# An antibody Fv against a Brassicales S-protein homolog

The starting design is an antibody Fv whose loops rest on the strands and neighboring loops of its target, an S-protein homolog from Brassicales. Every structure and effect described here is predicted, and none comes from measurement.

Target sequence: SILLLRRFNVEISNGLEGNKILQVTCSEKGVSTGVQFLDFNSSFLVKFRIYPKTLIWCNLWKGPNCVHHVKFNAFVGNEKFIHDVCGSRKPDVCFWQAREDGVYVRNNPTGAFKFMYKWDIN

Starting design: VH: EVQLLESGGGLVQPGGSLRLSCAASGITSDNNYFEYWVRQAPGKGLEWIGSILNGPIEETYYADSAKGRFTISRDNSKNTLYLQMNSLRAEDTAVYYCARSNGTKLFYMLLWGQGTLVTVSS VL: DIQMTQSPSSLSASVGDRVTITCQASESVYNNRLAWYQQKPGKAPKLLIYRASNLQSGVPSRFSGSGSGTDFTLTISSLQPEDFATYYCQQFDDYGSPSYTFGGGTKVEIK

Computed backbone of the complex, before any changes:
């Protein structure tokens, strides 16, 4: 596979308004990043290599009270996911951004953001 | 308003153990905040001992001076924070404060108790 | 761990004086996660400034914070009798394992 062992990244960015903290966890193979605390315009990078069964899933909570939450697959190790979600392999990142209305992903070739997930209420 | 009150301090021999409590009284709807233990040796400055994140994910964090000897925990039904201190040494002699943040000022120690004195001496 | 060096360790000042206290971090403080606390003898500390420059509710406007990166300043524009206390800076760092570090303190005395 042309994807095998390629270096790649998931990046989670805080695009929330009003100085809200975004709380993030991401997991691969049952190993969690722990809670990451993102200030306004900060981001968190998960670095990895692609394997056929690579799966990165993340939880995002919108501060301050963390009532709003979303859990999603931030990366799946196949070309369909890269094409449909990240847009392309270049740059080597799937870039996600939390906004007030939900979570967006950047299309790498165009730089445009696509709405992906609505915030759930816990 | 929330008030914090530490208890459990006293005189203990080197190598001994103590458990400190920090009872929170008053009504709050905060559901995402840190709680802290901070100590101050006589005539000295403030030293962070550790903290616990209370939120969707509960995590504990420790200063190097506390790792392996001290354990932070909570009893949510009693709204009480604990510090279990083992293998105490003379340099652990200090006033121990508990403190709390809130969701909008997550990393900042907004509320403090009045402290409880721990003396480690033969 | 990021180490915080506070200057001066003590100072004497008169009511009405402008007082400046500095705090220098050994590494850049992430996102200006820096606080200033006031502590009077026998009392717990009280938060004055959060995120380097934001005044905590109920704190008099004569207190201000400034700075970024490694260099931070607490200023009292006109010292009042109730301001004689020890002041501490504090940073939060979550690179690797989250940790908090306090400066050594600055004692402000009457003179």
């Amino acid at each position: 596979s042309i994807l095998l062992l390629r270096r790649f990244n998931v990046e989670i960015s805080n695009g929330l308004e009003g100085n809200k903290i975004l709380q993030v966890t991401c997991s691969e193979k049952g190993v969690s990043t722990g809670v990451q605390f993102l200030d306004f315009n900060s981001s968190f990078l998960v670095k990895f290599r692609i394997y056929p069964k690579t799966l990165i899933w993340c939880n995002l909570w919108k501060g301050p009270n963390c009532v709003h939450h979303v859990k999603f697959n931030a990366f799946v190790g196949n070309e369909k996911f890269i094409h449909d979600v990240c847009g392309s392999r270049k740059p080597d990142v799937c870039f996600w951004q939390a906004r007030e209305d939900g979570v967006y992903v950047r299309n790498n070739p165009t730089g445009a953001f696509k709405f992906m997930y609505k915030w759930d209420i816990n | 308003e929330v008030q914090l009150l530490e208890s459990g301090g006293g005189l203990v021999q080197p190598g001994g153990s103590l458990r400190l409590s920090c009872a929170a009284s008053g009504i709050t709807s905060d559901n995402n905040y840190f709680e802290y233990w901070v100590r101050q040796a006589p005539g000295k400055g403030l030293e962070w001992i550790g903290s616990i994140l209370n939120g969707p994910i509960e995590e504990t964090y420790y200063a190097d001076s506390a790792k392996g000897r001290f354990t932070i925990s909570r009893d949510n039904s009693k709204n009480t924070l604990y510090l279990q201190m083992n293998s105490l040494r003379a340099e652990d002699t200090a006033v121990y404060y508990c403190a709390r943040s809130n969701g909008t000022k997550l990393f900042y120690m907004l509320l403090w108790g009045q402290g409880t004195l721990v003396t480690v001496s033969s | 761990d990021i180490q915080m060096t506070q200057s001066p360790s003590s100072l004497s000042a008169s009511v009405g004086d402008r007082v400046t206290i500095t705090c220098q971090a050994s590494e850049s403080v992430y996102n200006n996660r820096l606080a200033w606390y006031q502590q009077k003898p026998g009392k717990a500390p009280k938060l004055l400034i959060y995120r380097a420059s934001n005044l905590q509710s109920g704190v008099p406007s004569r207190f201000s914070g400034s700075g970024s990166g490694t260099d931070f300043t607490l200023t009292i524009s006109s010292l009042q009798p109730e301001d004689f206390a020890t002041y501490y800076c504090q940073q939060f760092d979550d690179y690797g394992s989250p940790s908090y570090t306090f400066g050594g303190g600055t004692k402000v005395e009457i003179k």

HC and LC mark residues of the binder's heavy and light chains. Numbering runs sequentially along each chain and follows no antibody scheme.

Target Phe37 lies at the center of the interface, surrounded by HC Phe34, HC Leu53, HC Leu106 and HC Phe107. To one side, CDR-H2 covers target Val35 and Trp61, while CDR-H1 and CDR-H3 meet the target loop containing Pro64, Asn65 and Cys66. To the other, CDR-L1 makes polar contacts with target Asp39 and Ser42.

## The cluster around target Phe37

The first candidate is HC Asn31Ile/HC Leu53Trp. The asparagine rests against target Asn65 and hydrogen-bonds to its backbone, and the leucine lies on target Val35 and Phe37. Predicted affinity falls steeply, and the model finds no reliable placement for the Fv. Isoleucine cannot make the side-chain hydrogen bond and tryptophan may crowd the cluster, but the two effects cannot be separated.

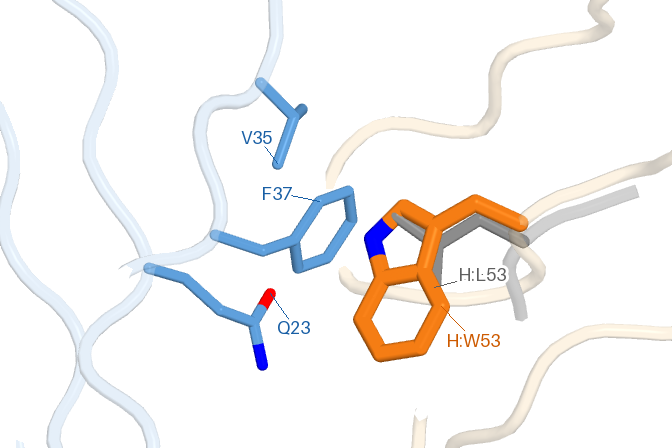
HC Leu53Trp near target Gln23, Val35 and Phe37, with the old side chain in gray, the new one in orange and target residues in blue. The close-ups each come from a single predicted structure, whose polar contacts are dashed; the text follows the consensus of the predictions, so the two can differ.

HC Leu53Tyr/LC Arg33Leu changes the same leucine along with an arginine that forms a salt bridge to target Asp39 and a hydrogen bond to the backbone of target Phe37. This candidate is much less likely to bind, by the model. Its pose is uncertain, and either the lost polar anchor or the larger ring at HC 53 could be responsible.

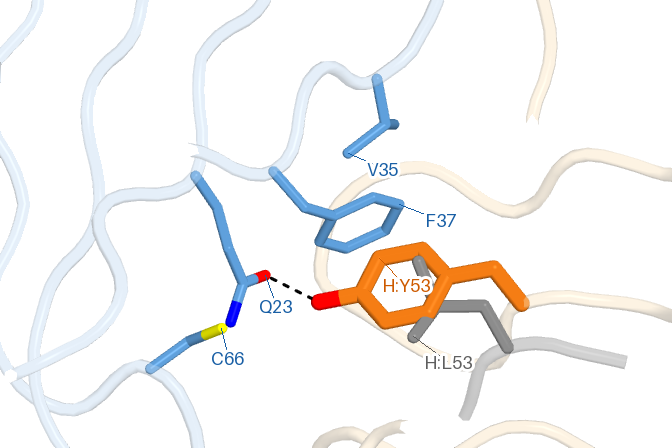
HC Leu53Tyr with target Gln23, Val35, Phe37 and Cys66.

HC Pro56Lys/HC Phe107Arg replaces a proline lying on target Trp61 and Cys66 and a ring lying on target Ile21 and Phe37. The pair is predicted to be severely damaging. No dependable complex emerges, plausibly because flexible, charged side chains now face two nonpolar patches.

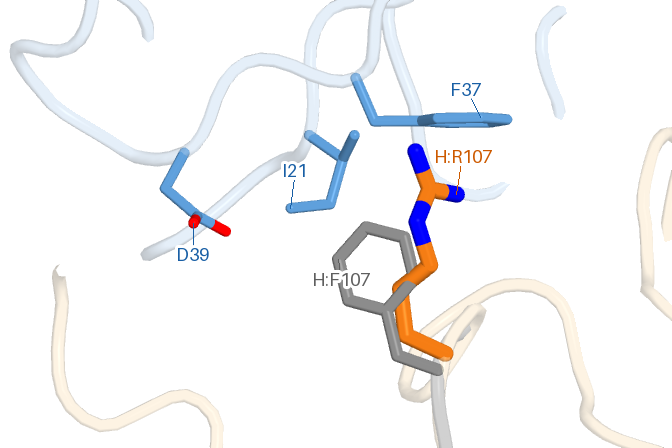
HC Phe107Arg, overlaid on the starting pose, with target Ile21, Phe37 and Asp39.

HC Leu106Thr alters a single CDR-H3 residue that leans on target Phe37. The modelled interface deteriorates sharply. Threonine keeps no consistent contact with the target, which suggests that it is too short and polar to cover the ring as leucine does.

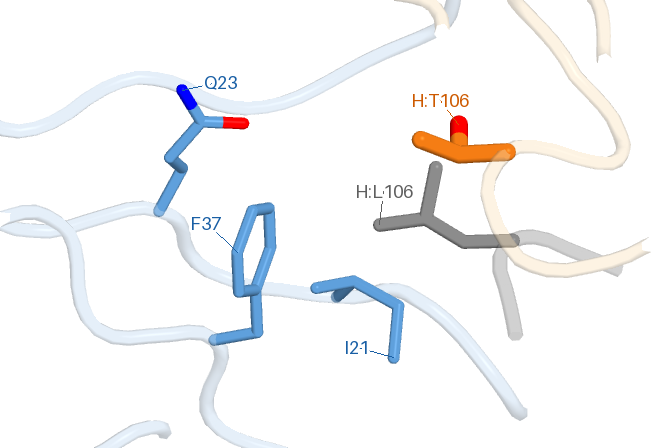
HC Leu106Thr with target Ile21, Gln23 and Phe37.

HC Phe34Val exchanges another neighbor of target Phe37. The candidate is predicted to bind far more weakly, and the model cannot settle on how it sits. Since this edit stands alone, the large aromatic side chain appears important, whether for enclosing the target's ring or for supporting the surrounding binder loops.

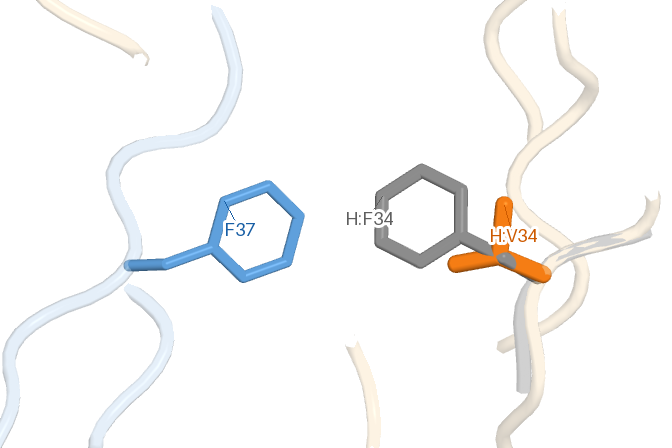
HC Phe34Val beside target Phe37.

HC Leu106Phe puts an aromatic ring where leucine meets target Phe37. Predicted affinity falls a long way. The new ring touches both Ile21 and Phe37 of the target, so the contacts alone do not explain the loss. Its shape may fit poorly: touching more of the target need not mean fitting it better.

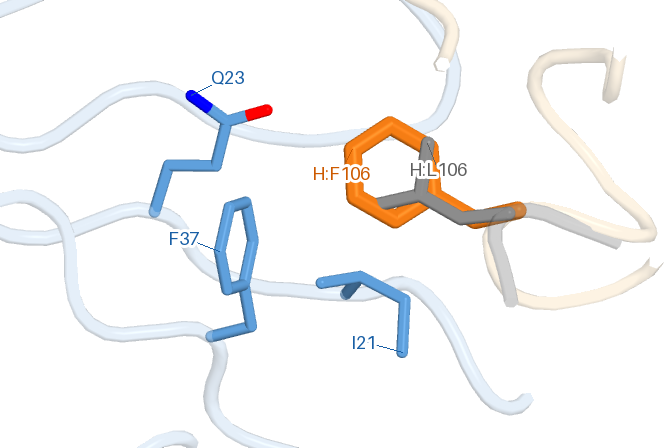
HC Leu106Phe with target Ile21, Gln23 and Phe37.

## CDR-H3 between target Pro64 and Ile21

HC Gly103Val adds a side chain where glycine only grazes target Pro64. The edit is predicted to be damaging. Valine settles against target Pro64 and Asn65, but HC Thr104 loses its own contact with that proline. A branched residue may force the loop out of a conformation that glycine allows.

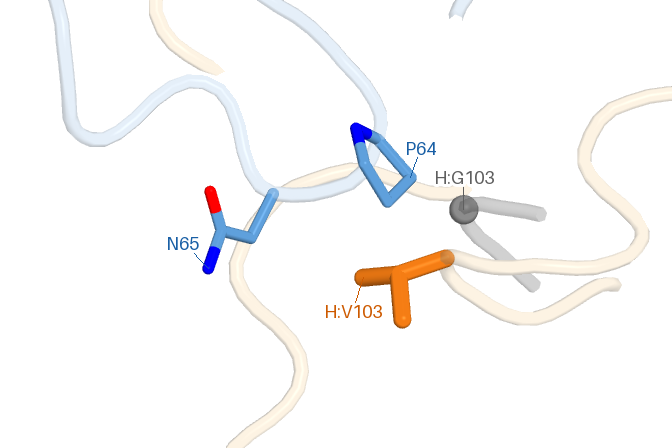
HC Gly103Val beside target Pro64 and Asn65.

HC Phe107Leu replaces the ring on target Ile21 and Phe37 with an aliphatic group. The candidate is predicted to bind more weakly. Leucine reaches the same two residues, so the difference probably lies in how well a broad, flat ring covers them.

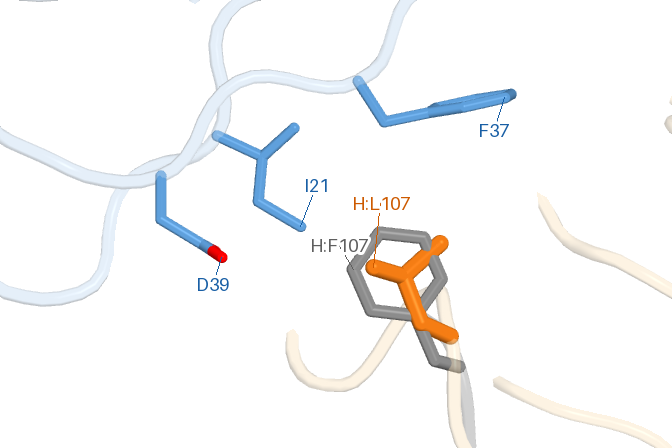
HC Phe107Leu with target Ile21, Phe37 and Asp39.

## The light chain along target Phe37 to Ser42

The starting design is still the current lead when LC Tyr30Phe/LC Arg33Leu is made. The tyrosine hydrogen-bonds to target Ser42, and the arginine holds target Asp39 and the Phe37 backbone. By the model, binding becomes far less likely, with no trustworthy pose. Both candidates containing LC Arg33Leu fare badly, which points toward the arginine, although neither isolates it.

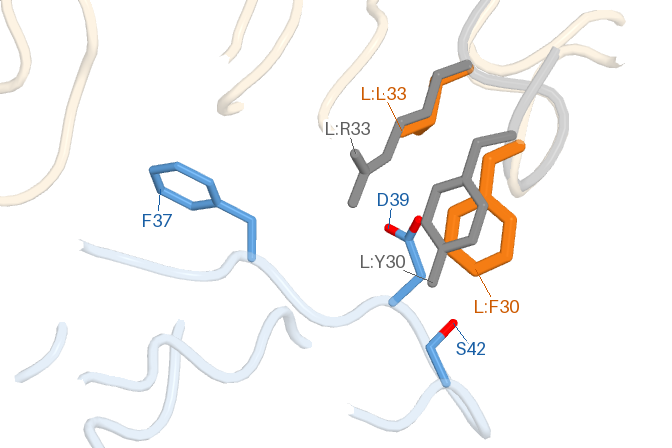
LC Tyr30Phe/LC Arg33Leu, overlaid on the starting pose, with target Phe37, Asp39 and Ser42.

LC Asp94Gln changes a CDR-L3 residue that hardly reaches target Phe37. Predicted affinity rises, and this candidate becomes the current lead. Glutamine lies against target Phe37 and hydrogen-bonds to its backbone, while the bond from LC Tyr30 to target Ser42 disappears. The longer, neutral side chain probably helps because it spans the gap and can donate a hydrogen bond, which a charged aspartate cannot.

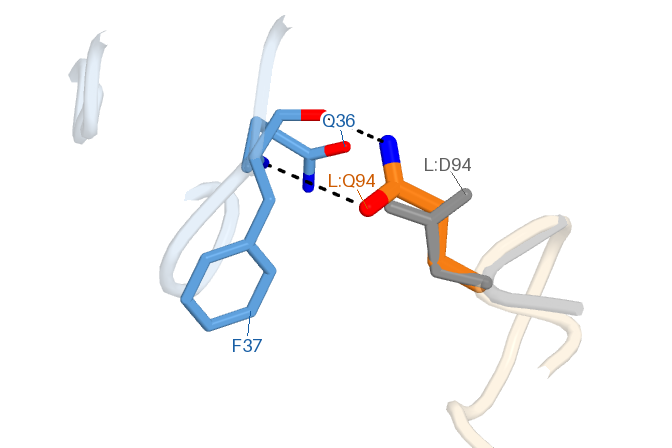
LC Asp94Gln beside target Gln36 and Phe37.

## The flanks at target Asn65 and Val35

With LC Gln94 carried forward, HC Asn31Ser shortens the residue that touches target Asn65 and bonds to its backbone. The edit is predicted to be tolerated, with essentially no change, and the current lead stays. Serine keeps the hydrogen bond but gives up the packing, and HC Asn32 loses a bond it makes to the target Pro64 backbone in the current lead. A small polar residue seems sufficient here.

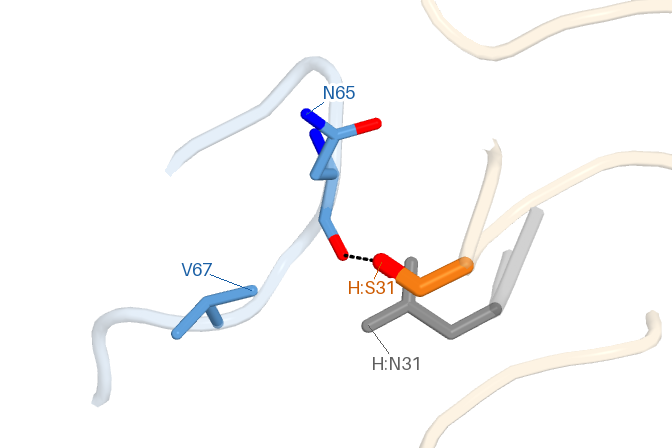
HC Asn31Ser beside target Asn65 and Val67.

In HC Glu59Trp/HC Phe107Arg, the outgoing glutamate lies along target Gly34 and Val35 and bonds to the latter's backbone, while the phenylalanine covers target Ile21 and Phe37. Predicted affinity falls drastically, and the Fv has no well-defined position. Arginine at HC 107 is again a suspect, given its nonpolar surroundings, but the bulky tryptophan may also contribute.

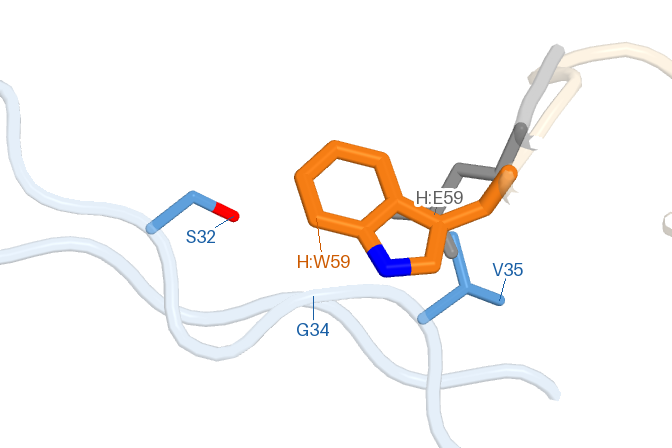
HC Glu59Trp with target Ser32, Gly34 and Val35.

HC Ile57Val/LC Tyr30Arg changes an isoleucine resting on target Val35 and Trp61 and a tyrosine that now only brushes target Phe37, Asp39 and Ser42. The modelled interface improves, and both edits join LC Gln94 in the current lead. Valine keeps both of isoleucine's partners, and arginine makes no lasting target contact. Meanwhile LC Gln94 gains a hydrogen bond to the target Val35 backbone and a contact with target Gln36. The benefit may therefore be indirect, arising from closer seating of CDR-L3, and it cannot be assigned to either edit alone.

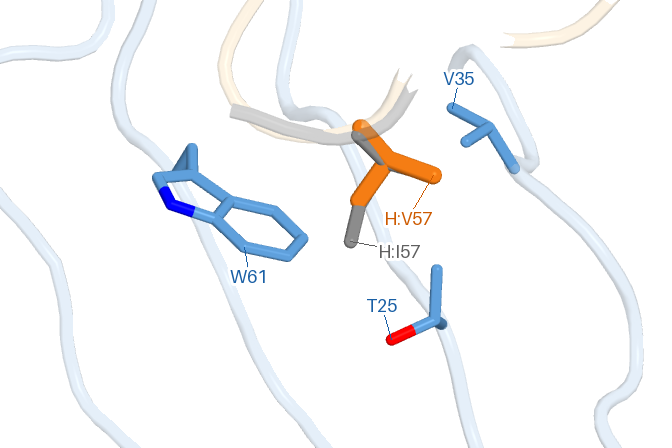
HC Ile57Val with target Thr25, Val35 and Trp61.

## The surface around target Gln23

HC Asn32Arg replaces a residue that hydrogen-bonds to target Gln23 and the Pro64 backbone and sits against target Asn65 and Cys66. The candidate is predicted to bind more weakly than the current lead. Arginine retains these contacts apart from the Pro64 bond, adds packing against target Gln23, and bonds through its own backbone to target Asn65. HC Asp30 and HC Asn31 also gain bonds to target Asn65, but LC Gln94 loses its contact with target Gln36. The new bonds apparently do not repay the losses and the cost of confining a long side chain.

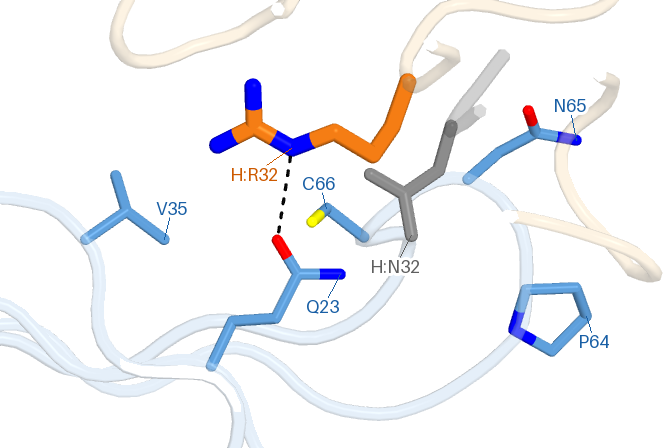
HC Asn32Arg with target Gln23, Val35, Pro64, Asn65 and Cys66.

HC Leu106Pro revisits the leucine on target Phe37, starting from the same lead. It is predicted to be highly damaging. Proline contacts target Ile21 and Phe37, and HC Asn32 loses its bond to the target Pro64 backbone. The constrained backbone of proline may distort CDR-H3 even as nonpolar contact persists.

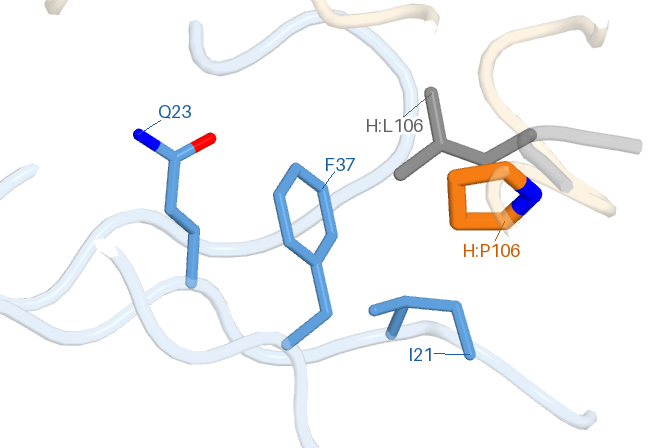
HC Leu106Pro with target Ile21, Gln23 and Phe37.

HC Leu106Arg puts a long, charged side chain at that same contact with target Phe37. The modelled interface deteriorates greatly. Arginine still touches the ring and bonds to target Gln23, and new bonds link HC Asn31 to target Asn65 and LC Gln94 to target Asp39. However, hydrogen bonds to the target backbone are lost: from HC Asn32 to Pro64, from LC Arg33 to Phe37 and from LC Gln94 to Val35. With threonine, phenylalanine, proline and arginine all far behind, this site appears to need leucine's particular size and shape as well as its nonpolar character.

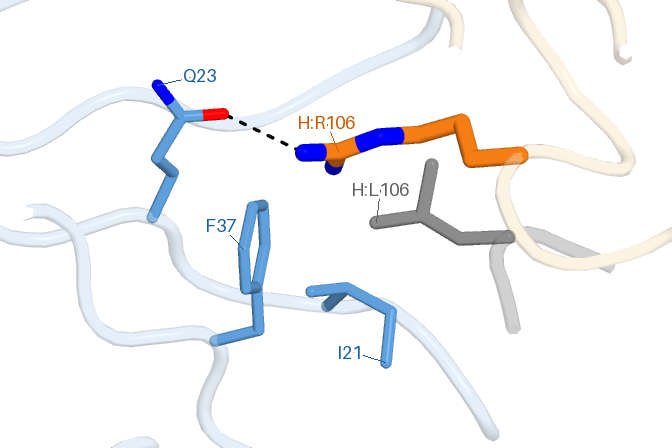
HC Leu106Arg with target Ile21, Gln23 and Phe37.

## The interface as a whole

The best design overall carries HC Ile57Val/LC Tyr30Arg/LC Asp94Gln and is predicted to bind far more tightly than the starting design, with a confidently modelled interface.

Final design: VH: EVQLLESGGGLVQPGGSLRLSCAASGITSDNNYFEYWVRQAPGKGLEWIGSILNGPVEETYYADSAKGRFTISRDNSKNTLYLQMNSLRAEDTAVYYCARSNGTKLFYMLLWGQGTLVTVSS VL: DIQMTQSPSSLSASVGDRVTITCQASESVRNNRLAWYQQKPGKAPKLLIYRASNLQSGVPSRFSGSGSGTDFTLTISSLQPEDFATYYCQQFDQYGSPSYTFGGGTKVEIK

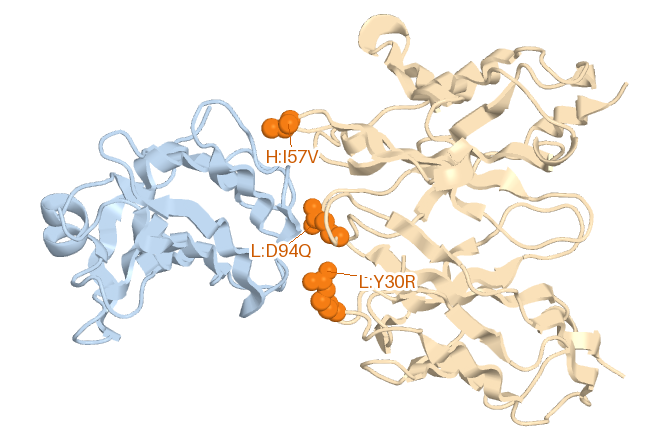
The final complex, with the target in pale blue, the binder in pale orange and the side chains that differ from the start as orange spheres.

The predictions favor a closely fitted nonpolar enclosure for target Phe37. Single edits support phenylalanine at HC 34 and HC 107 and, most thoroughly, leucine at HC 106. HC Leu53, HC Pro56 and HC Glu59 also look worth keeping, though they are changed only in pairs.

Around that core, the predictions favor side chains that reach the target's backbone. These are glutamine at LC 94, the compact asparagine at HC 32 and probably arginine at LC 33, which also pairs with target Asp39. The edges allow more freedom: HC 31 accepts asparagine or serine, and valine at HC 57 together with arginine at LC 30 is predicted to be advantageous.

The predictions argue against shrinking, enlarging or charging the residues around target Phe37, against a branched side chain in place of HC Gly103, and against gaining new contacts at the expense of established bonds to the target's backbone.